Engineer: The target is a bacterial NIPSNAP protein: MGLRTLFLMGLYFFGYAAALGQRPVYQLRIYKLHAGNEQHFHKRFSEQCMPIMRRYGFDIVFTSESGEAGHKDFVYLLRWKDRDTQNAAWKRFLADPEWVEIKRVTAARWGDLVDEVQDRSLDLLPYTPKPSQVP

The starting nanobody, numbered sequentially along its chain, is: QVQLQESGGGSVQAGGSLRLSCVASGSISSILVMDWYRQAPGKQRELVAGISSSGSTVYGDFVKGRFTISRDNAKNTVYLQMDSLKPEDTAVYYCAALIKDWKGEGDFYWGHGTQVTVSS

The predicted pose of the binder on its target:
Amino acid sequence: MGLRTLFLMGLYFFGYAAALGQRPVYQLRIYKLHAGNEQHFHKRFSEQCMPIMRRYGFDIVFTSESGEAGHKDFVYLLRWKDRDTQNAAWKRFLADPEWVEIKRVTAARWGDLVDEVQDRSLDLLPYTPKPSQVP
Amino acid sequence: QVQLQESGGGSVQAGGSLRLSCVASGSISSILVMDWYRQAPGKQRELVAGISSSGSTVYGDFVKGRFTISRDNAKNTVYLQMDSLKPEDTAVYYCAALIKDWKGEGDFYWGHGTQVTVSS
């Protein structure tokens, strides 16, 4: 927030507002996997879902799994430049005809792969470590 | 409530350039993102480029580098500069706008399309 060096009066105001409008948004996705379908889910996500998501600018920071046998969660983190980009990308992805057909086919063959989805918006805290800041 | 009107389509030789424009009118204060899509005969509609009100962009893998999307918020206009055109770029190009509803979500609204034809 040290904007005092280059901006006087209106320039500070414009620069400050523009910087605030560009803050990244993080989105945490938590899927409760249907017991017995975990490998079908992972195959679909890695081989088909992720490539299609990349067409629409999805930036997947990590993918992970947690929990015990029969109670597995798939957890992944998305990073977005802003909320409008996030909203548009999801609308574009979910309407992709290839993805729609993939979901239909896999549901017909294996049933549901995911029992529950949780979606959480995250704001990074200012004390979050960064690799390039390590002395 | 939003009307989208595309212009700038036409025929060009391979290697040529075109600039598409799309003007939004109506309840324009709710427009969050403006996109260009295209649909060639026998193919599914595909995203060419999109731009948010803050200037964030996305490009389809096949067109990145040759096309440039830009936006004039004061005129509620989006542009697609199309350079190094190829015959496979022949399609109807559609403007779309993501309009935020009262719940803070929304959907895309579509223009009528403009034909782009690229000859060998």

Analyst: Every structure and binding outcome here comes from computational prediction, not measurement.

Engineer: What does S56V do in the binder's CDR2 loop?

Analyst: S56 has no assignable partner, because the starting design has no reliable placement on the target. Predicted binding is weaker with valine, so serine stays. The mutant is also unplaced, leaving no contacts to explain the result.

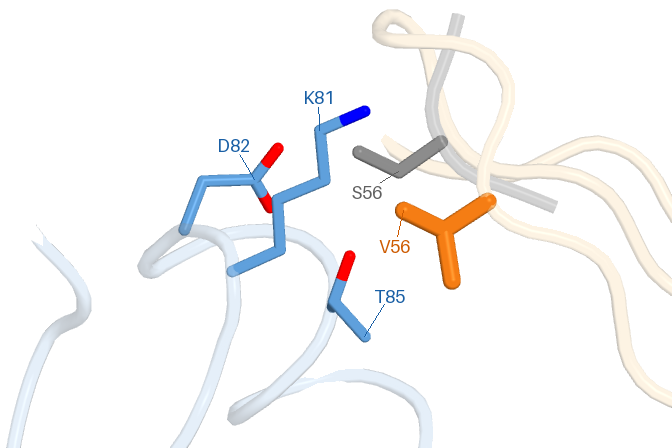
S56V near target K81, D82 and T85, with the old side chain in gray, the new one in orange and target residues in blue. Only one of the repeated predictions is pictured each time, with dashes for its possible hydrogen bonds; only those that persist from model to model count as bonds in the text.

Engineer: And S52F, in the same loop?

Analyst: The partners of S52 are equally uncertain. The modelled interface deteriorates, and the swap is dropped. With the binder still unsettled, the cause is unclear.

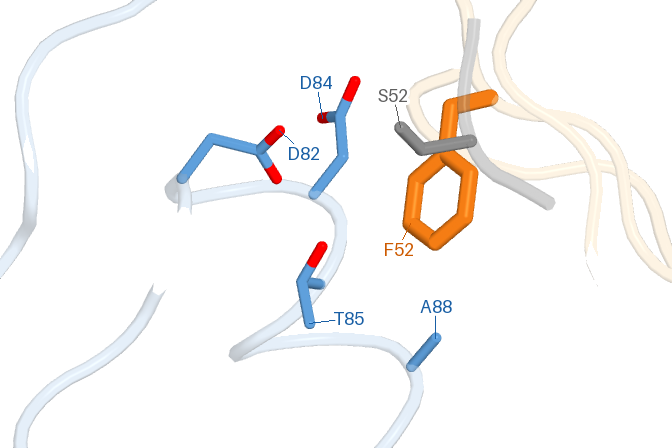
S52F beside target D82, D84, T85 and A88.

Engineer: What about S54R, also in CDR2?

Analyst: S54 has no dependable contacts either. Arginine is predicted to destabilize the complex, so the starting design remains the baseline. Again, there is no trustworthy arrangement to interpret.

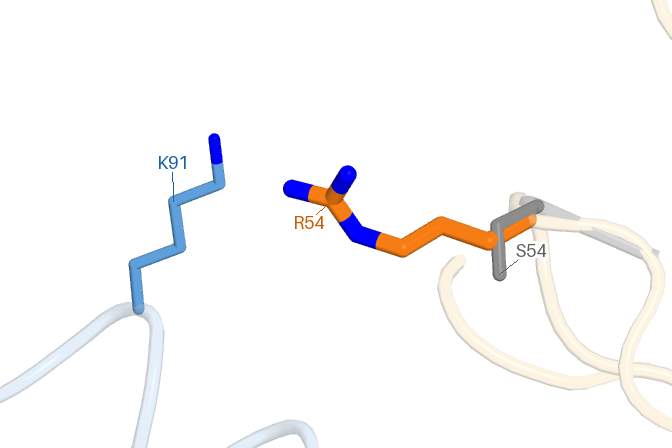
S54R with target K91.

Engineer: How does V33A fare in CDR1?

Analyst: What V33 touches is unknown. The modelled interface improves, and this mutant becomes the baseline. The binder now takes a defined position, with A33 grazing A88 and R92 on a target helix. The smaller side chain may give that helix room to approach.

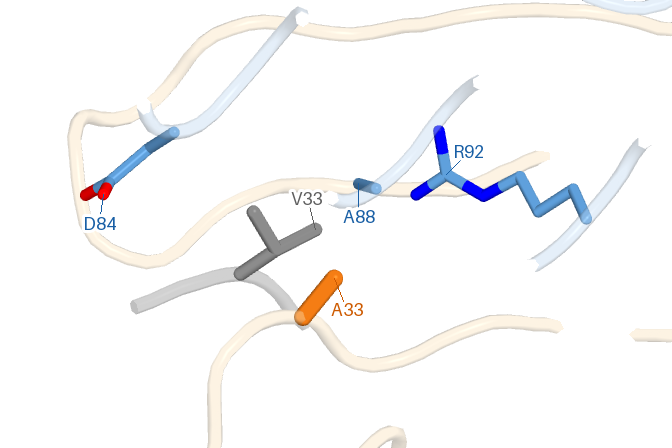
V33A near target D84, A88 and R92.

Engineer: With A33 in place, what does G106L do in CDR3?

Analyst: G106 lightly brushes target K91. Predicted binding is weaker with leucine, so glycine stays. The binder loses its defined position, perhaps because the loop needs glycine's flexibility or lacks room for a side chain.

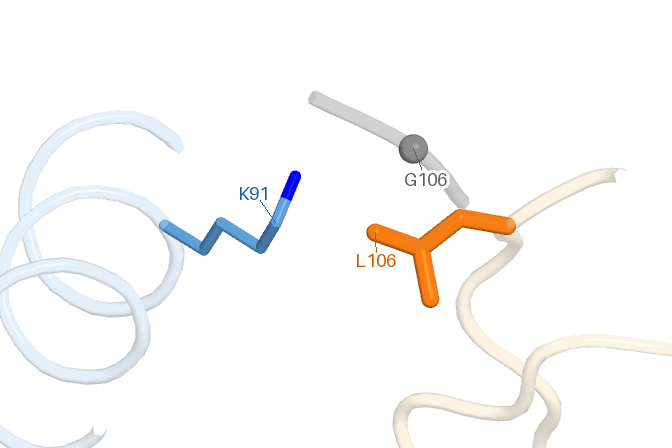
G106L beside target K91.

Engineer: And the neighbouring swap, E105Q?

Analyst: E105 also makes only glancing contact with target K91. Glutamine is predicted to stabilize the complex and joins A33 in the baseline. The binder shifts, and Q105 has no persistent target partner. The contacts do not explain why removing this negative charge helps.

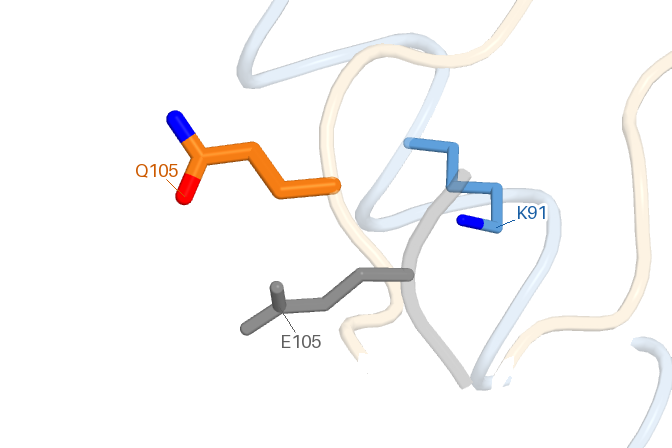
E105Q with target K91.

Engineer: What happens with D35G in CDR1?

Analyst: D35 rests against target R92 and forms a salt bridge with it. The modelled interface deteriorates sharply, so aspartate is kept. The mutant has no reliable placement. Glycine offers neither charge nor side-chain packing, which suggests that the pairing with R92 is an anchor.

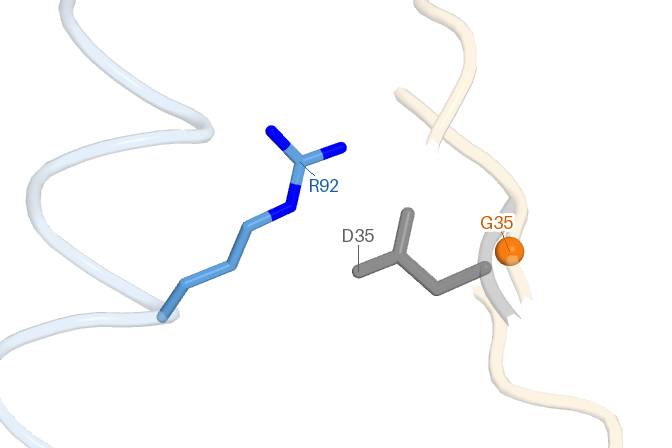
D35G beside target R92.

Engineer: How about G50F in CDR2?

Analyst: G50 just reaches target R92. Predicted binding is much weaker, and the baseline stands. No convincing docking remains, possibly because the aromatic ring crowds the space that R92 occupies.

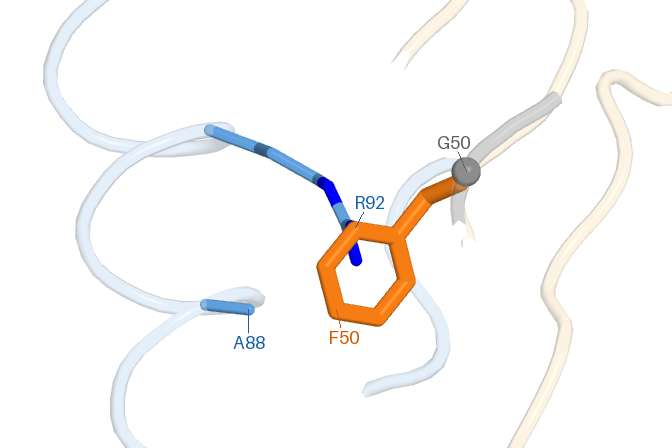
G50F near target A88 and R92.

Engineer: Further along CDR2, what does Y59I do?

Analyst: Y59 skims target R55. The modelled interface is essentially unchanged, and the baseline keeps tyrosine. I59 makes no lasting target contact, so the original touch probably contributes little.

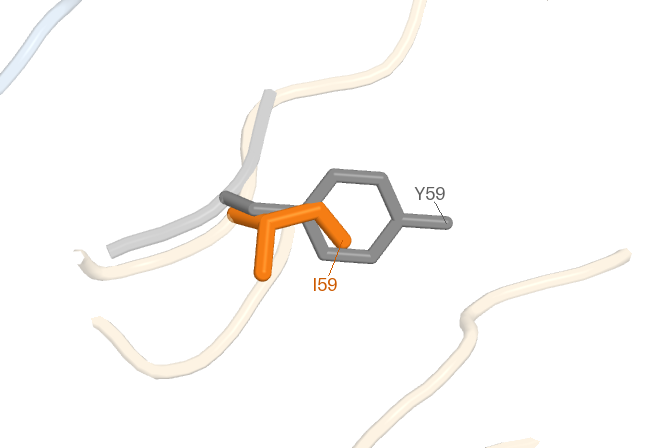
Y59I, with no target residue close enough to be drawn.

Engineer: What does S56E do in that loop?

Analyst: In the current baseline, S56 hydrogen-bonds to target T85. Predicted binding is stronger with glutamate, which is carried forward alongside A33 and Q105. E56 lies against target K81 and T85 and forms a salt bridge with K81. Binder S52 and S54 both gain hydrogen bonds to T85, and S52 also packs against it, while binder L32 loses its packing on target A88. The longer, acidic side chain probably reaches the lysine and helps seat the whole loop.

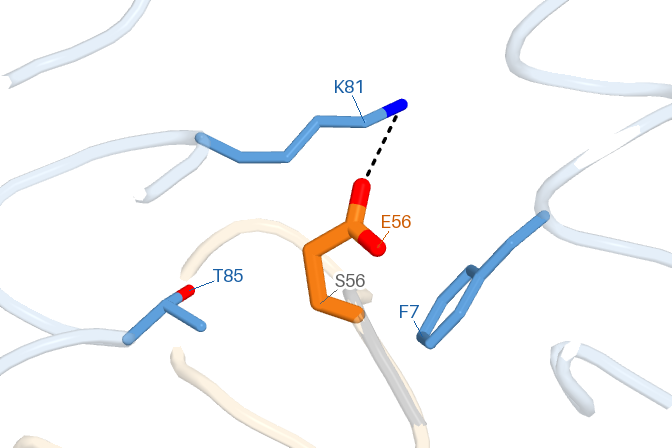
S56E with target F7, K81 and T85.

Engineer: How does S54R behave on this baseline?

Analyst: S54 now hydrogen-bonds to target D82 and T85. Arginine is predicted to destabilize the complex severely and is not kept. The binder no longer settles anywhere with confidence. Although arginine could in principle pair with D82, it is probably too long to replace a closely fitted hydroxyl.

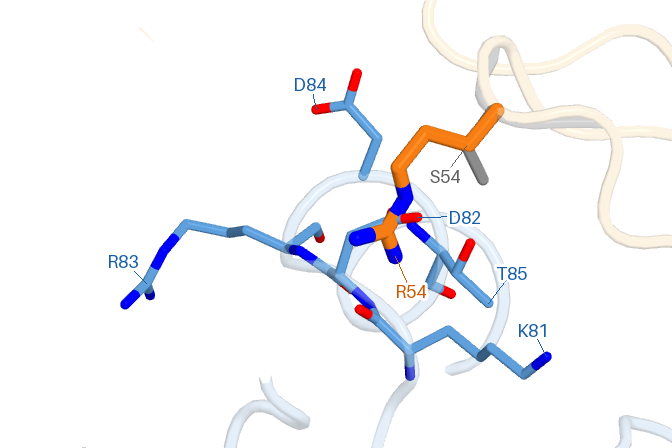
S54R near target K81, D82, R83, D84 and T85.

Engineer: And arginine elsewhere in CDR2, with G50R?

Analyst: G50 still sits at the edge of target R92. The modelled interface deteriorates greatly, so glycine remains. This mutant also lacks a dependable position. Repulsion from R92 may contribute, but uncharged phenylalanine fares badly too, making limited space the simpler inference.

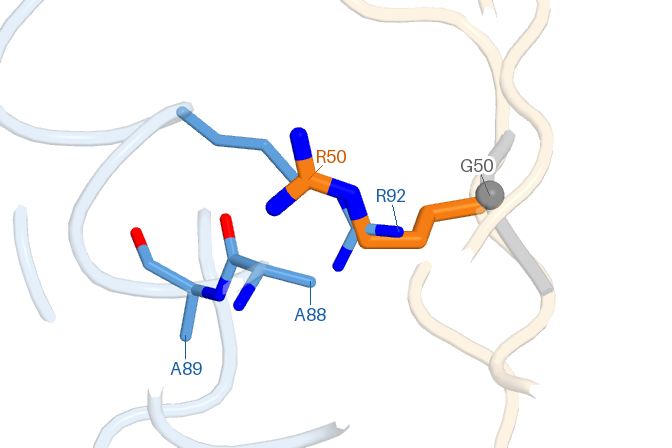
G50R beside target A88, A89 and R92.

Engineer: F108Y adds a hydroxyl in CDR3. What follows?

Analyst: F108 lies against target K91 and R92, whose long side chains offer hydrocarbon surface to a ring. Predicted binding is far weaker, and phenylalanine stays. Y108 packs only against K91. Binder D35 also loses its packing against R92, and binder S54 its hydrogen bond to target T85. Accommodating the hydroxyl may push the wider interface out of alignment.

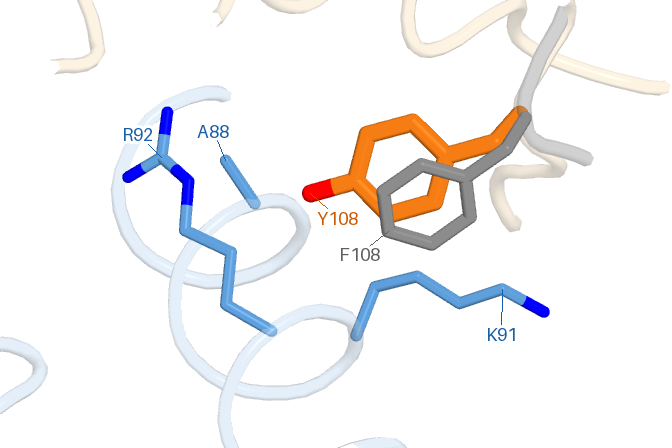
F108Y with target A88, K91 and R92.

Engineer: What about S54L in CDR2?

Analyst: This replaces the serine that hydrogen-bonds to target D82 and T85. The modelled interface deteriorates markedly, leaving the baseline as it is. The mutant cannot be placed reliably. Leucine and arginine differ in chemistry but are both bulky, which suggests that this site needs a small polar residue.

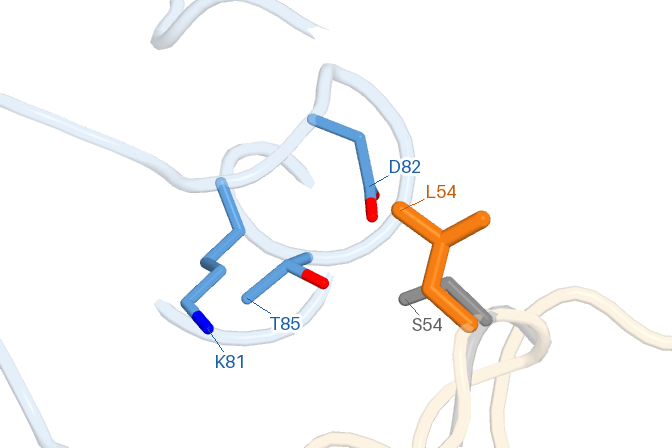
S54L near target K81, D82 and T85.

Engineer: How does V58N fare, in the same loop?

Analyst: V58 rests against target Y56. The swap is predicted to destabilize the complex substantially, so valine is retained. N58 instead packs against target R55 and hydrogen-bonds to its backbone. Binder A33, Y37 and R45 gain contacts with target R92, Y56 and P97, respectively. Meanwhile, binder L32 and Q44 lose their packing against target D84 and P97, and binder S52 loses its hydrogen bond to T85. The new contacts apparently cannot make up for those they displace.

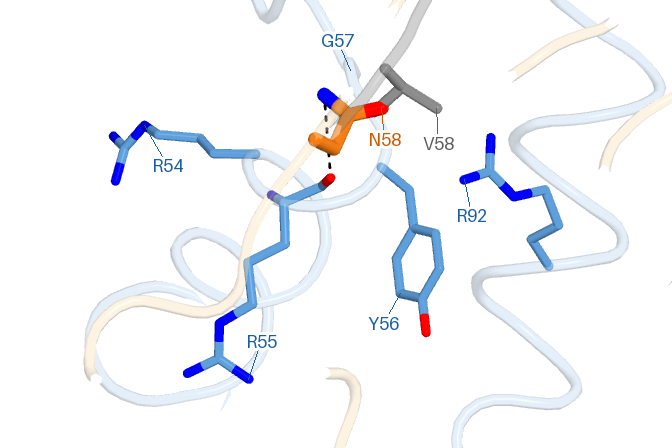
V58N with target R54, R55, Y56, G57 and R92.

Engineer: And a smaller side chain there, V58S?

Analyst: Again the swap removes the valine touching target Y56. Predicted binding is much weaker, and the baseline holds. No well-defined complex emerges. Taken together, the two polar replacements suggest that the tyrosine needs a nonpolar partner here.

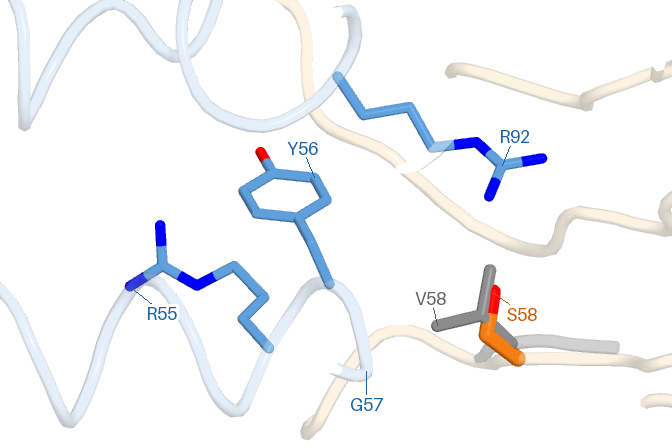
V58S near target R55, Y56, G57 and R92.

Engineer: What does E56Q do in CDR2?

Analyst: Binder E56 packs against target K81 and T85, with a salt bridge to K81. The modelled interface deteriorates steeply, so glutamate stays. Q56 touches the same residues, but the salt bridge is gone and the binder shifts. Since glutamine is nearly the same size, the negative charge is probably what matters.

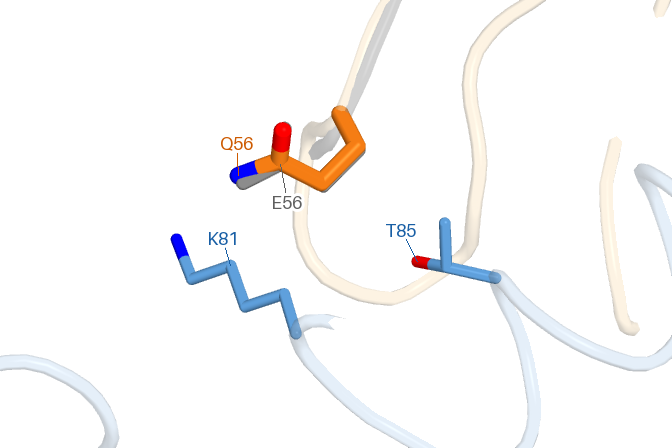
E56Q beside target K81 and T85.

Engineer: Which design comes out best overall?

Analyst: The one carrying V33A, S56E and E105Q: QVQLQESGGGSVQAGGSLRLSCVASGSISSILAMDWYRQAPGKQRELVAGISSSGETVYGDFVKGRFTISRDNAKNTVYLQMDSLKPEDTAVYYCAALIKDWKGQGDFYWGHGTQVTVSS

Its predicted binding is far stronger than the starting design's, though confidence in the modelled interface is only moderate.

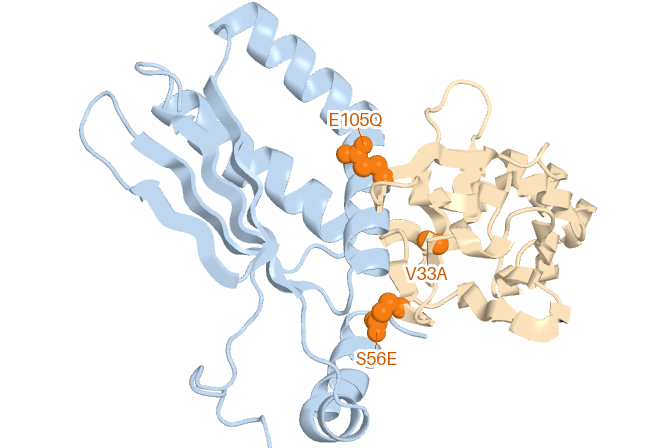
The final complex, with the target in pale blue, the binder in pale orange and the side chains from V33A, S56E and E105Q as orange spheres.

Engineer: So what does this target want from a binder?

Analyst: The predictions favor acidic partners for its basic residues, with binder D35 facing target R92 and binder E56 facing target K81. They favor a small hydrogen-bonding side chain at binder 54, facing target D82 and T85, with binder S52 also engaging T85. Nonpolar packing comes from binder V58 against target Y56 and binder F108 against target K91 and R92. Small residues are preferred at binder 33, 50 and 106, and the backbone of G106 hydrogen-bonds to K91 in the final model. Glutamine is favored over glutamate at binder 105, for no clear reason.

Other modelled contacts are untested by swaps. Binder L32, S53 and K100 meet target D84 through packing, a hydrogen bond and a salt bridge, respectively. Binder L98 lies against target A88 and K91, and the backbone of binder G104 hydrogen-bonds to target N87. In the binder's framework, Q44 touches target P97 and L47 touches target Y56.

The predictions argue against removing the binder's acids at 35 or 56, adding bulk at 50, 54 or 106, making 58 polar, or adding a hydroxyl to the ring at 108.